Scientist: The binder covers a stretch of strands and loops on a minor capsid protein, along with that target's N-terminal end.

The target sequence is MSLDFLDSVMDAIENNVDLKDMKLRTAILKPESIALLLTPNNDKQGYQDGSYERSFSFNLNASSKQEMKVIDVLNAISAYFDNAEIDSIQSQNGSFVLEDKETTSVTNIVSVSDDGTFIYSAGFKIKLYIESEEK

The starting binder, a three-helix minibinder of 78 residues, is DEDEEREIIELIKKYQKEANEIAIELMEAPEEDREKYEEEYKEIMREILKLAENLPDPFYQEFYKKQVKRWIEDLLED

This is the structural model for those sequences.
């Protein structure tokens, strides 16, 4: 069973936030896009039934030549994610339960490229409950 | 075991940071240079997969296999 947190959160964002025509992506930041990156923090805590709590860093990088658009969209995504109820972001394949989320960095500038493209970032730490693996 | 897993994940995070830097370079790259940066990105993904094969926890092995596949697919999407 494959972890589907990125799919679940991308769907939640697309359904609840006006992205002003920016596209969500999962790796490569392109013009007029928002890249979402999930990285494990290797702080697994196991339970007797074989289930685990696992922590991840969840980062958003957004890029546009329109600086205020980037800031507004990323702020809107960050506000949505920060305020969303824990149970409003659910796995569709049962691979996780979201237990906790906290902001680790508010929207901040990363760079301005030579062609005038702005890159902004926001970050979160999340904790997922993952039921026992049946192998 | 846990120390080995932590060390491998931290090294993977360093490679992910390098891949992010290449992604930023791709945003400005002329068309004739894009294949070069894409190949550099793929080389880093291969290093991440090699590191992931050594992770004691099969959950993290599967996580990185899926993520690398998805990252390469996203890289190739226009």
């Amino acid at each position: 069973m494959s972890l589907d947190f990125l799919d679940s959160v991308m769907d939640a964002i697309e359904n609840n936030v006006d992205l002003k025509d920016m596209k969500l992506r999962t790796a490569i930041l392109k013009p007029e896009s928002i890249a979402l990156l999930l990285t494990p923090n290797n702080d697994k805590q196991g339970y007797q039934d074989g289930s685990y709590e696992r922590s991840f860093s969840f980062n958003l990088n957004a890029s546009s030549k329109q600086e205020m658009k980037v800031i507004d969209v990323l702020n809107a995504i960050s506000a949505y994610f920060d305020n969303a109820e824990i149970d409003s972001i659910q796995s569709q394949n049962g691979s996780f339960v979201l237990e906790d989320k906290e902001t680790t960095s508010v929207t901040n500038i990363v760079s301005v490229s030579d062609d005038g493209t702005f890159i902004y970032s926001a970050g979160f730490k999340i904790k997922l409950y993952i039921e026992s693996e049946e192998k | 075991d846990e120390d080995e897993e932590r060390e491998i994940i931290e090294l993977i995070k360093k490679y992910q940071k390098e891949a992010n830097e290449i992604a930023i370079e791709l945003m400005e790259a002329p068309e004739e240079d894009r294949e070069k940066y894409e190949e550099e990105y793929k080389e880093i993904m291969r290093e991440i997969l090699k590191l992931a094969e050594n992770l004691p926890d099969p959950f993290y092995q599967e996580f990185y296999k899926k993520q690398v596949k998805r990252w390469i697919e996203d890289l190739l999407e226009d």

Colleague: Its first and third helices make most of the contacts. All structures and outcomes here are computed, not measured.

Scientist: What does I24K do, in the binder's first helix?

Colleague: Predicted binding is weaker. The isoleucine rests against the target's I119, while lysine finds no lasting partner. A charged side chain is probably a poor match for that nonpolar spot.

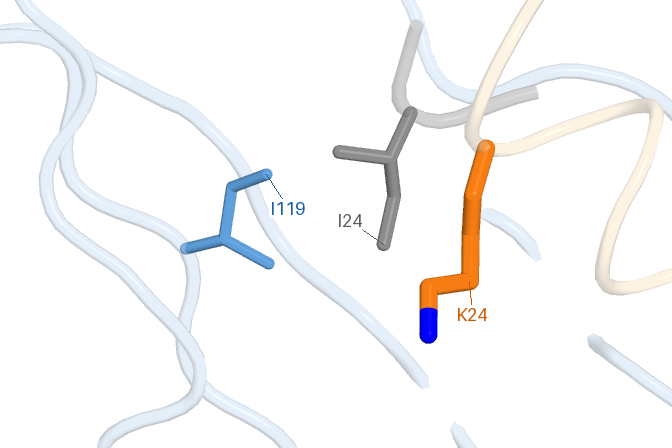
I24K near the target's I119, with the old side chain gray, the new one orange and target residues blue. Here and below, any dashes link polar atoms that lie close in one sampled model; the discussion ignores those that don't recur across predictions.

Scientist: And F59Y/Y64K, both in the third helix?

Colleague: Computed binding drops sharply, and no reliable pose emerges. In the parent, F59 lies against the target's R54, F56 and I130, and Y64 against its P40. Both mutations add polarity at largely nonpolar contacts, but neither can be blamed alone.

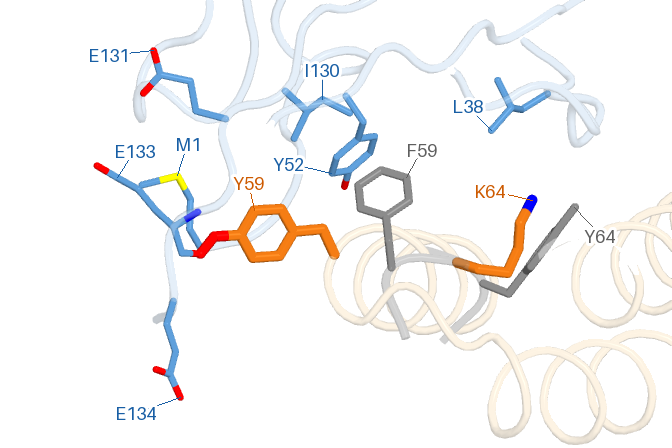
F59Y/Y64K, with target residues including L38, Y52 and I130.

Scientist: What about E5Y, near the binder's N-terminus?

Colleague: It is predicted to destabilize the complex greatly, leaving the binder's placement uncertain. E5 only grazes the target's N42, so its contacts don't explain this.

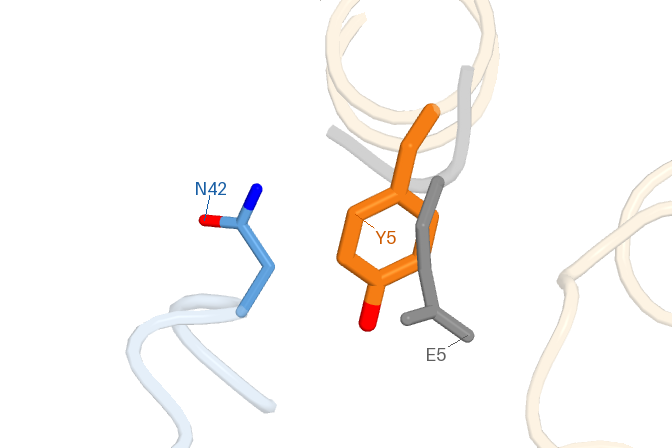
E5Y beside the target's N42.

Scientist: How does F63I fare, in the third helix?

Colleague: The predicted effect is strongly negative, with no dependable pose. F63 sits among the target's L3, L38, P40 and F56. Isoleucine is also hydrophobic, but it is smaller and branched, and probably cannot fill the ring's space.

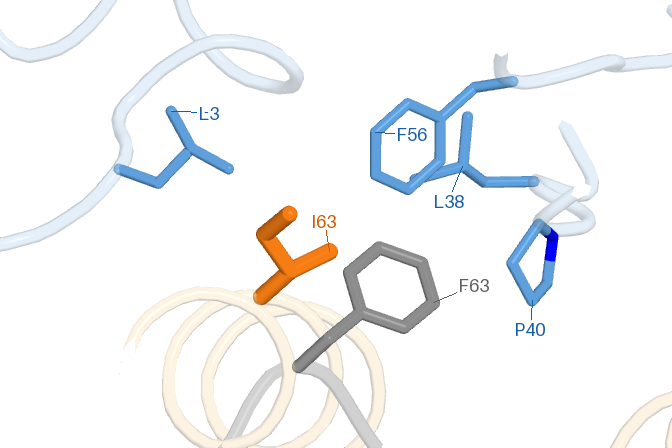
F63I among the target's L3, L38, P40 and F56.

Scientist: Does R6N, in the first helix, change anything?

Colleague: Computed binding is about the same. Asparagine hydrogen-bonds to the target's N42, which arginine hardly reaches, but the binder's D57 loses its salt bridge to the target's K44. Gains and losses may cancel, and the parent stays.

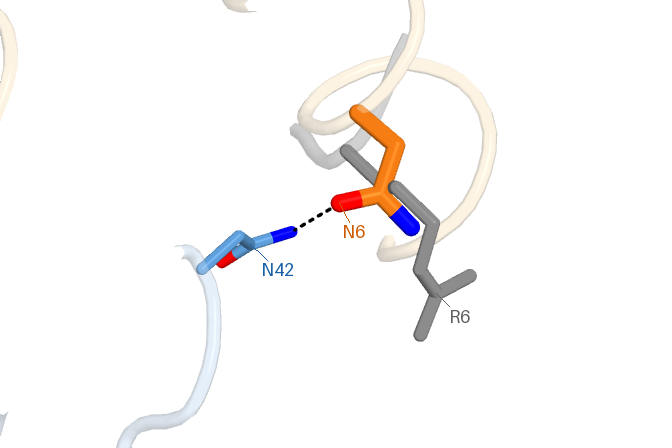
R6N beside the target's N42.

Scientist: What happens with Y64L?

Colleague: It is predicted to stabilize the complex, and this variant becomes the parent. Leucine gives up the tyrosine's contact with the target's P40 and makes no steady one of its own. Elsewhere, the binder's E5 gains a salt bridge to the target's R54, and its R6 backbone and E10 hydrogen-bond to the target's N42. Removing the bulky ring may let the first helix settle better.

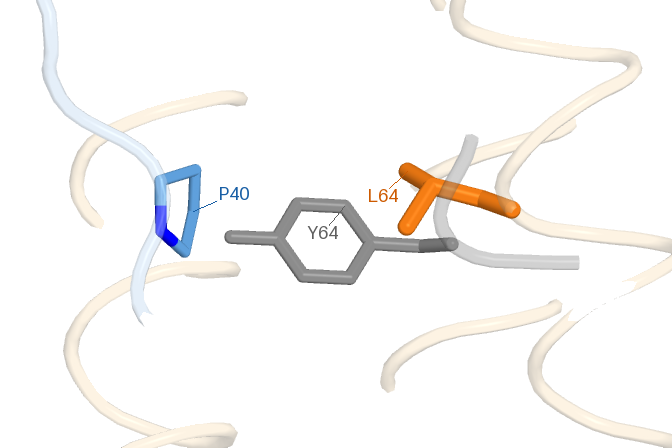
Y64L near the target's P40.

Scientist: And E77Q, in the binder's tail?

Colleague: Computed binding goes down. The glutamate forms salt bridges with the target's K23 and R25, and its backbone hydrogen-bonds to the target's K30. Glutamine merely brushes R25 and K30, suggesting that this basic patch favors a negative charge.

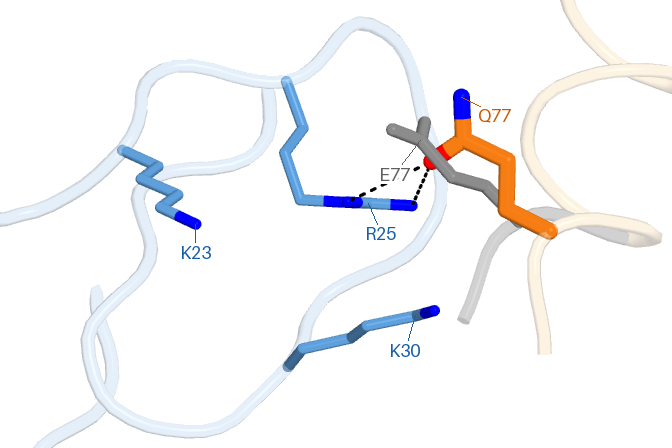
E77Q with the target's K23, R25 and K30.

Scientist: What comes of K13S/L26H, both in the first helix?

Colleague: Predicted binding is much weaker. Serine touches the target's P40 where lysine lay on its T39, and histidine presses on its I28, which leucine scarcely met. The binder's D74 also loses its salt bridge to the target's R25. That may contribute, but the mutations' shares cannot be separated.

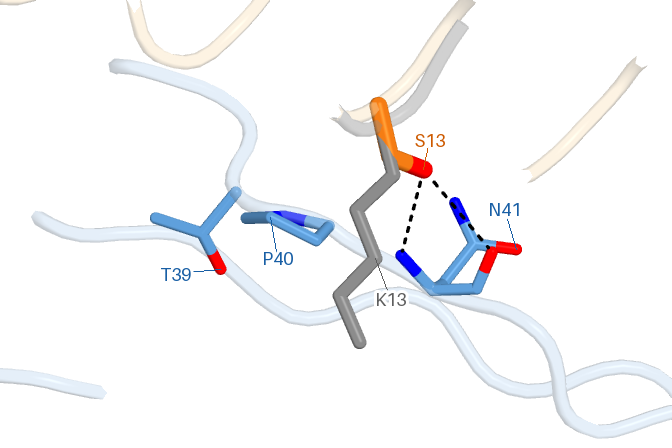
K13S with the target's T39, P40 and N41.

Scientist: How about E10H/D74E, in the first and third helices?

Colleague: The predicted effect is negative. Histidine loses E10's hydrogen bond to the target's N42. Although E74 keeps the charge, it gives up the salt bridge to the target's R25 and trades a bond to the target's A27 backbone for bonds to its T26. The extra length may misplace the carboxylate, though either mutation could be responsible.

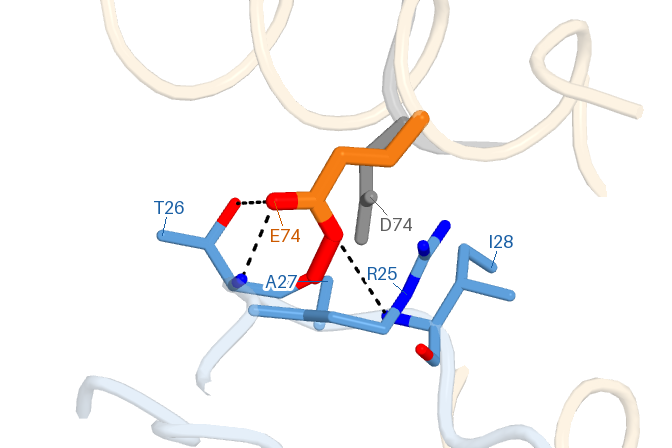
D74E with the target's R25, T26, A27 and I28.

Scientist: What does R70K do, in the third helix?

Colleague: Computed binding falls a long way. Both side chains form a salt bridge with the target's D7, so the local contacts don't account for it. Farther off, the binder's E5 loses its pairing with the target's K44. Preserving the charge does not appear to be enough.

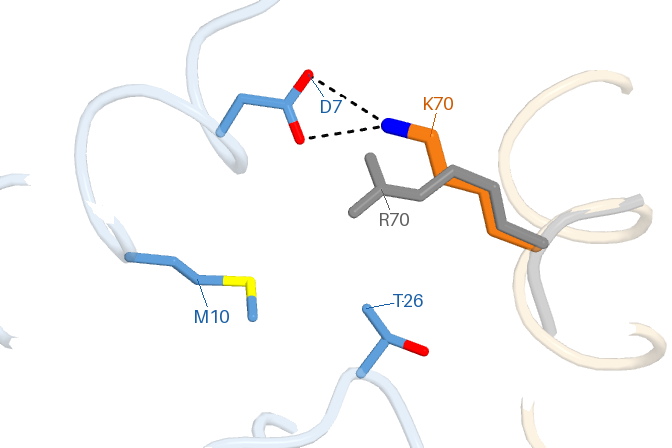
R70K with the target's D7, M10 and T26.

Scientist: And N20S, midway along the first helix?

Colleague: It is predicted to destabilize the complex. Asparagine leans on the target's L37 and hydrogen-bonds to the backbone of its L38. Serine keeps only a faint touch on L37, and is probably too short to do either job.

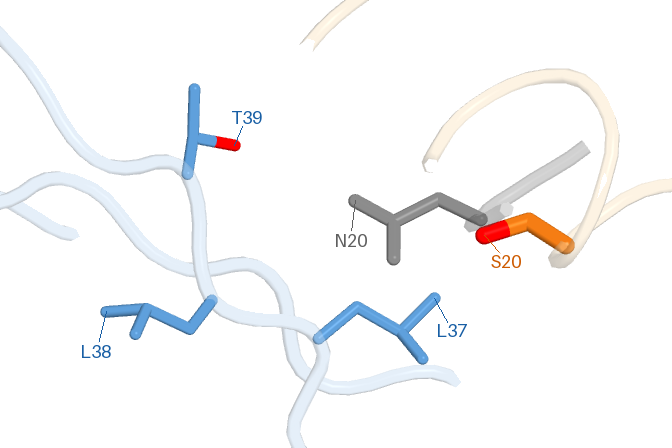
N20S with the target's L37, L38 and T39.

Scientist: What about I9F, earlier in that helix?

Colleague: Predicted binding is far weaker. Phenylalanine still lies against the target's N42, as isoleucine does, but the binder's R6 loses hold of N42, and its E5 lets go of the target's K44. The larger ring may push this end of the helix away.

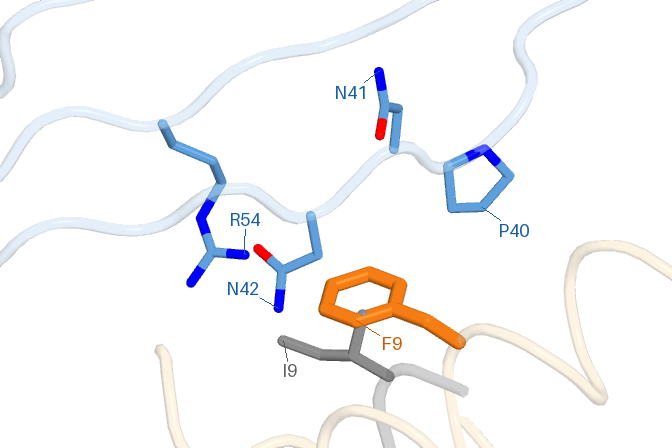
I9F with the target's P40, N41, N42 and R54.

Scientist: How does F63Y/D78R turn out?

Colleague: The predicted effect is heavily negative, and the binder shifts position. In this parent, F63 contacts the target's L3, F5, L6 and L38. Tyrosine keeps L6 and L38 and hydrogen-bonds to the L38 backbone, but leaves L3 and F5. At the binder's tip, D78 skims the target's K30, while arginine has no steady partner. A hydroxyl in a hydrophobic pocket is a plausible cause, though D78R may contribute.

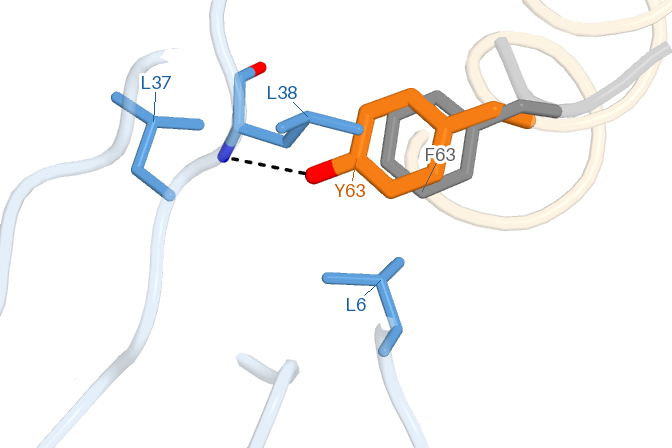
F63Y with the target's L6, L37 and L38.

Scientist: And F59R/E62R, early in the third helix?

Colleague: Computed binding goes up, making this the new parent. R59 keeps the phenylalanine's packing against the target's L3 and I130, loses its M1, and adds a hydrogen bond to its S95 backbone and a salt bridge to its E133. R62 exchanges the glutamate's contact with the target's S2 for a bond to its M1 backbone, and also pairs with E133. Arginine's long stem and charged tip seem to suit a nonpolar patch with an acidic edge, but the credit belongs to the pair.

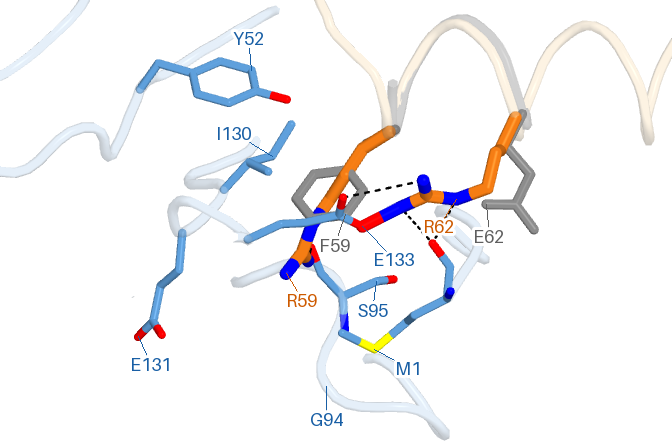
F59R/E62R, with target residues including M1, S95, I130 and E133.

Scientist: What does the neighboring Y60Q do?

Colleague: It is predicted to destabilize the complex severely. Tyrosine lies on the target's R54 and F56, whereas glutamine leaves them and hydrogen-bonds to its Y52. The binder's K13 and Q16 also come off the target's P40. The new bond apparently cannot replace a broad aromatic face.

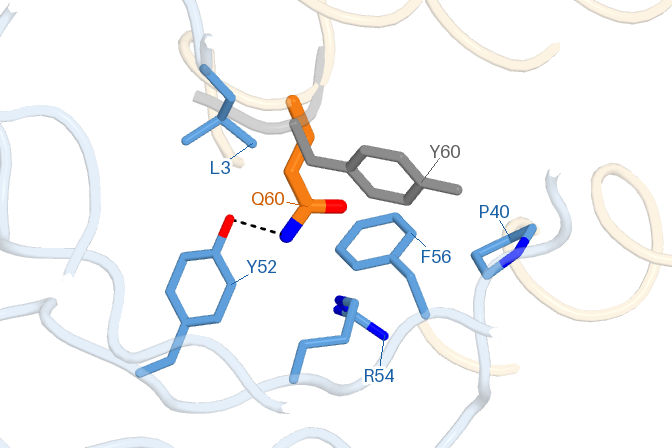
Y60Q, with target residues including Y52, R54 and F56.

Scientist: What about Q67I/W71D, farther along that helix?

Colleague: Computed binding goes down steeply. Isoleucine touches the target's L6 just as glutamine does. W71 spans the target's T26, A27 and L38, while aspartate hydrogen-bonds to T26 and touches A27 but no longer reaches L38. Losing the large ring is the likelier cause, although neither mutation appears alone.

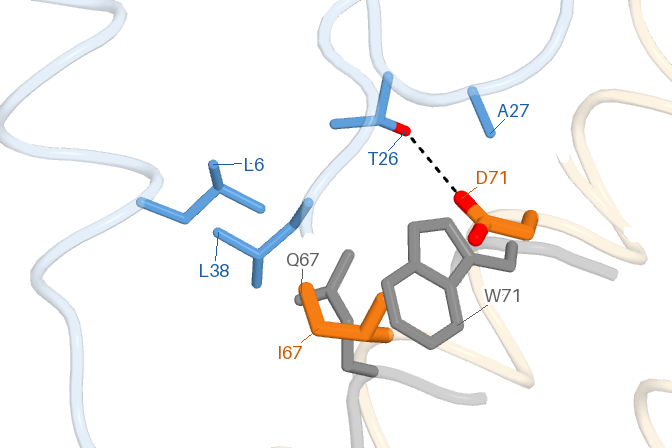
Q67I/W71D with the target's L6, T26, A27 and L38.

Scientist: And N20S, in the parent that carries F59R/E62R?

Colleague: Here predicted binding is much weaker. Serine again loses the bond to the target's L38 backbone and most contact with its L37. The binder's Q16 picks up a bond to that backbone, but its K17 and I24 leave the target's T39 and L37. Asparagine's reach seems to matter in both parents.

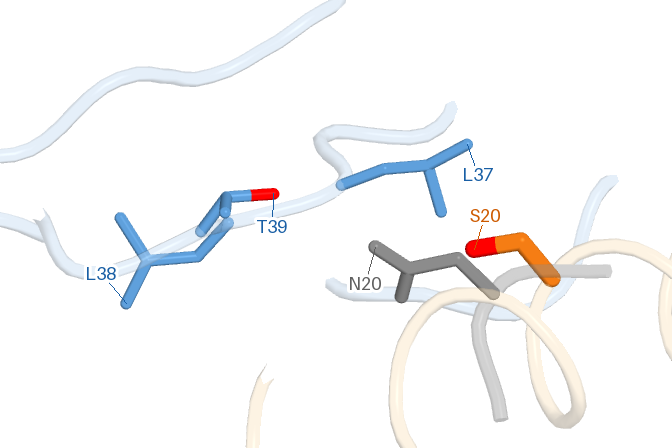
N20S beside the target's L37, L38 and T39.

Scientist: Which design comes out best overall?

Colleague: The one carrying F59R/E62R/Y64L. Its predicted binding is far stronger than the starting binder's, and its interface is modelled with confidence.

Its sequence is DEDEEREIIELIKKYQKEANEIAIELMEAPEEDREKYEEEYKEIMREILKLAENLPDPRYQRFLKKQVKRWIEDLLED

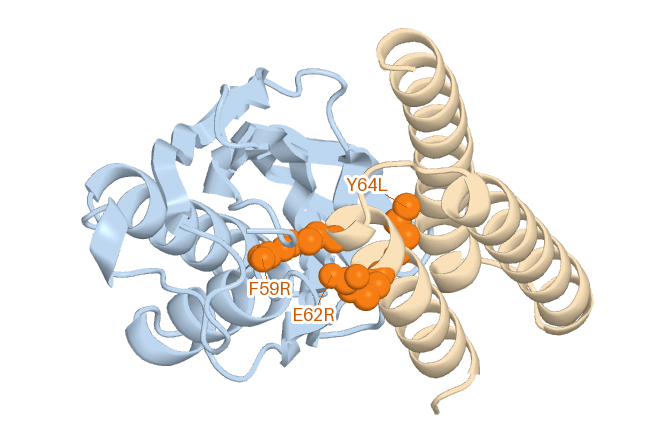
The final complex, with the target pale blue, the binder pale orange and the side chains that differ from the start as orange spheres.

Scientist: So what does this target want from a binder?

Colleague: The predictions favor an aromatic center on the third helix: F63 among the target's L3, F5, L6 and L38, Y60 on its R54 and F56, and probably W71 across its T26, A27 and L38. At binder position 64, they prefer leucine to tyrosine.

Around that center, they favor matched charges. The binder's R59 and R62 together face the target's E133, its R70 meets the target's D7, and its acidic D74 and E77 lie by the target's R25 and K30. On the first helix, they favor N20 for reaching the target's L38 backbone, nonpolar I24, compact I9 beside the target's N42, and E5 by its K44 and R54.

They argue against shrinking the central rings, shortening N20, neutralizing E77, putting lysine at position 24 or 70, and placing aromatic rings at position 5 or 9. A new hydrogen bond is not expected to help if it costs the packing around it.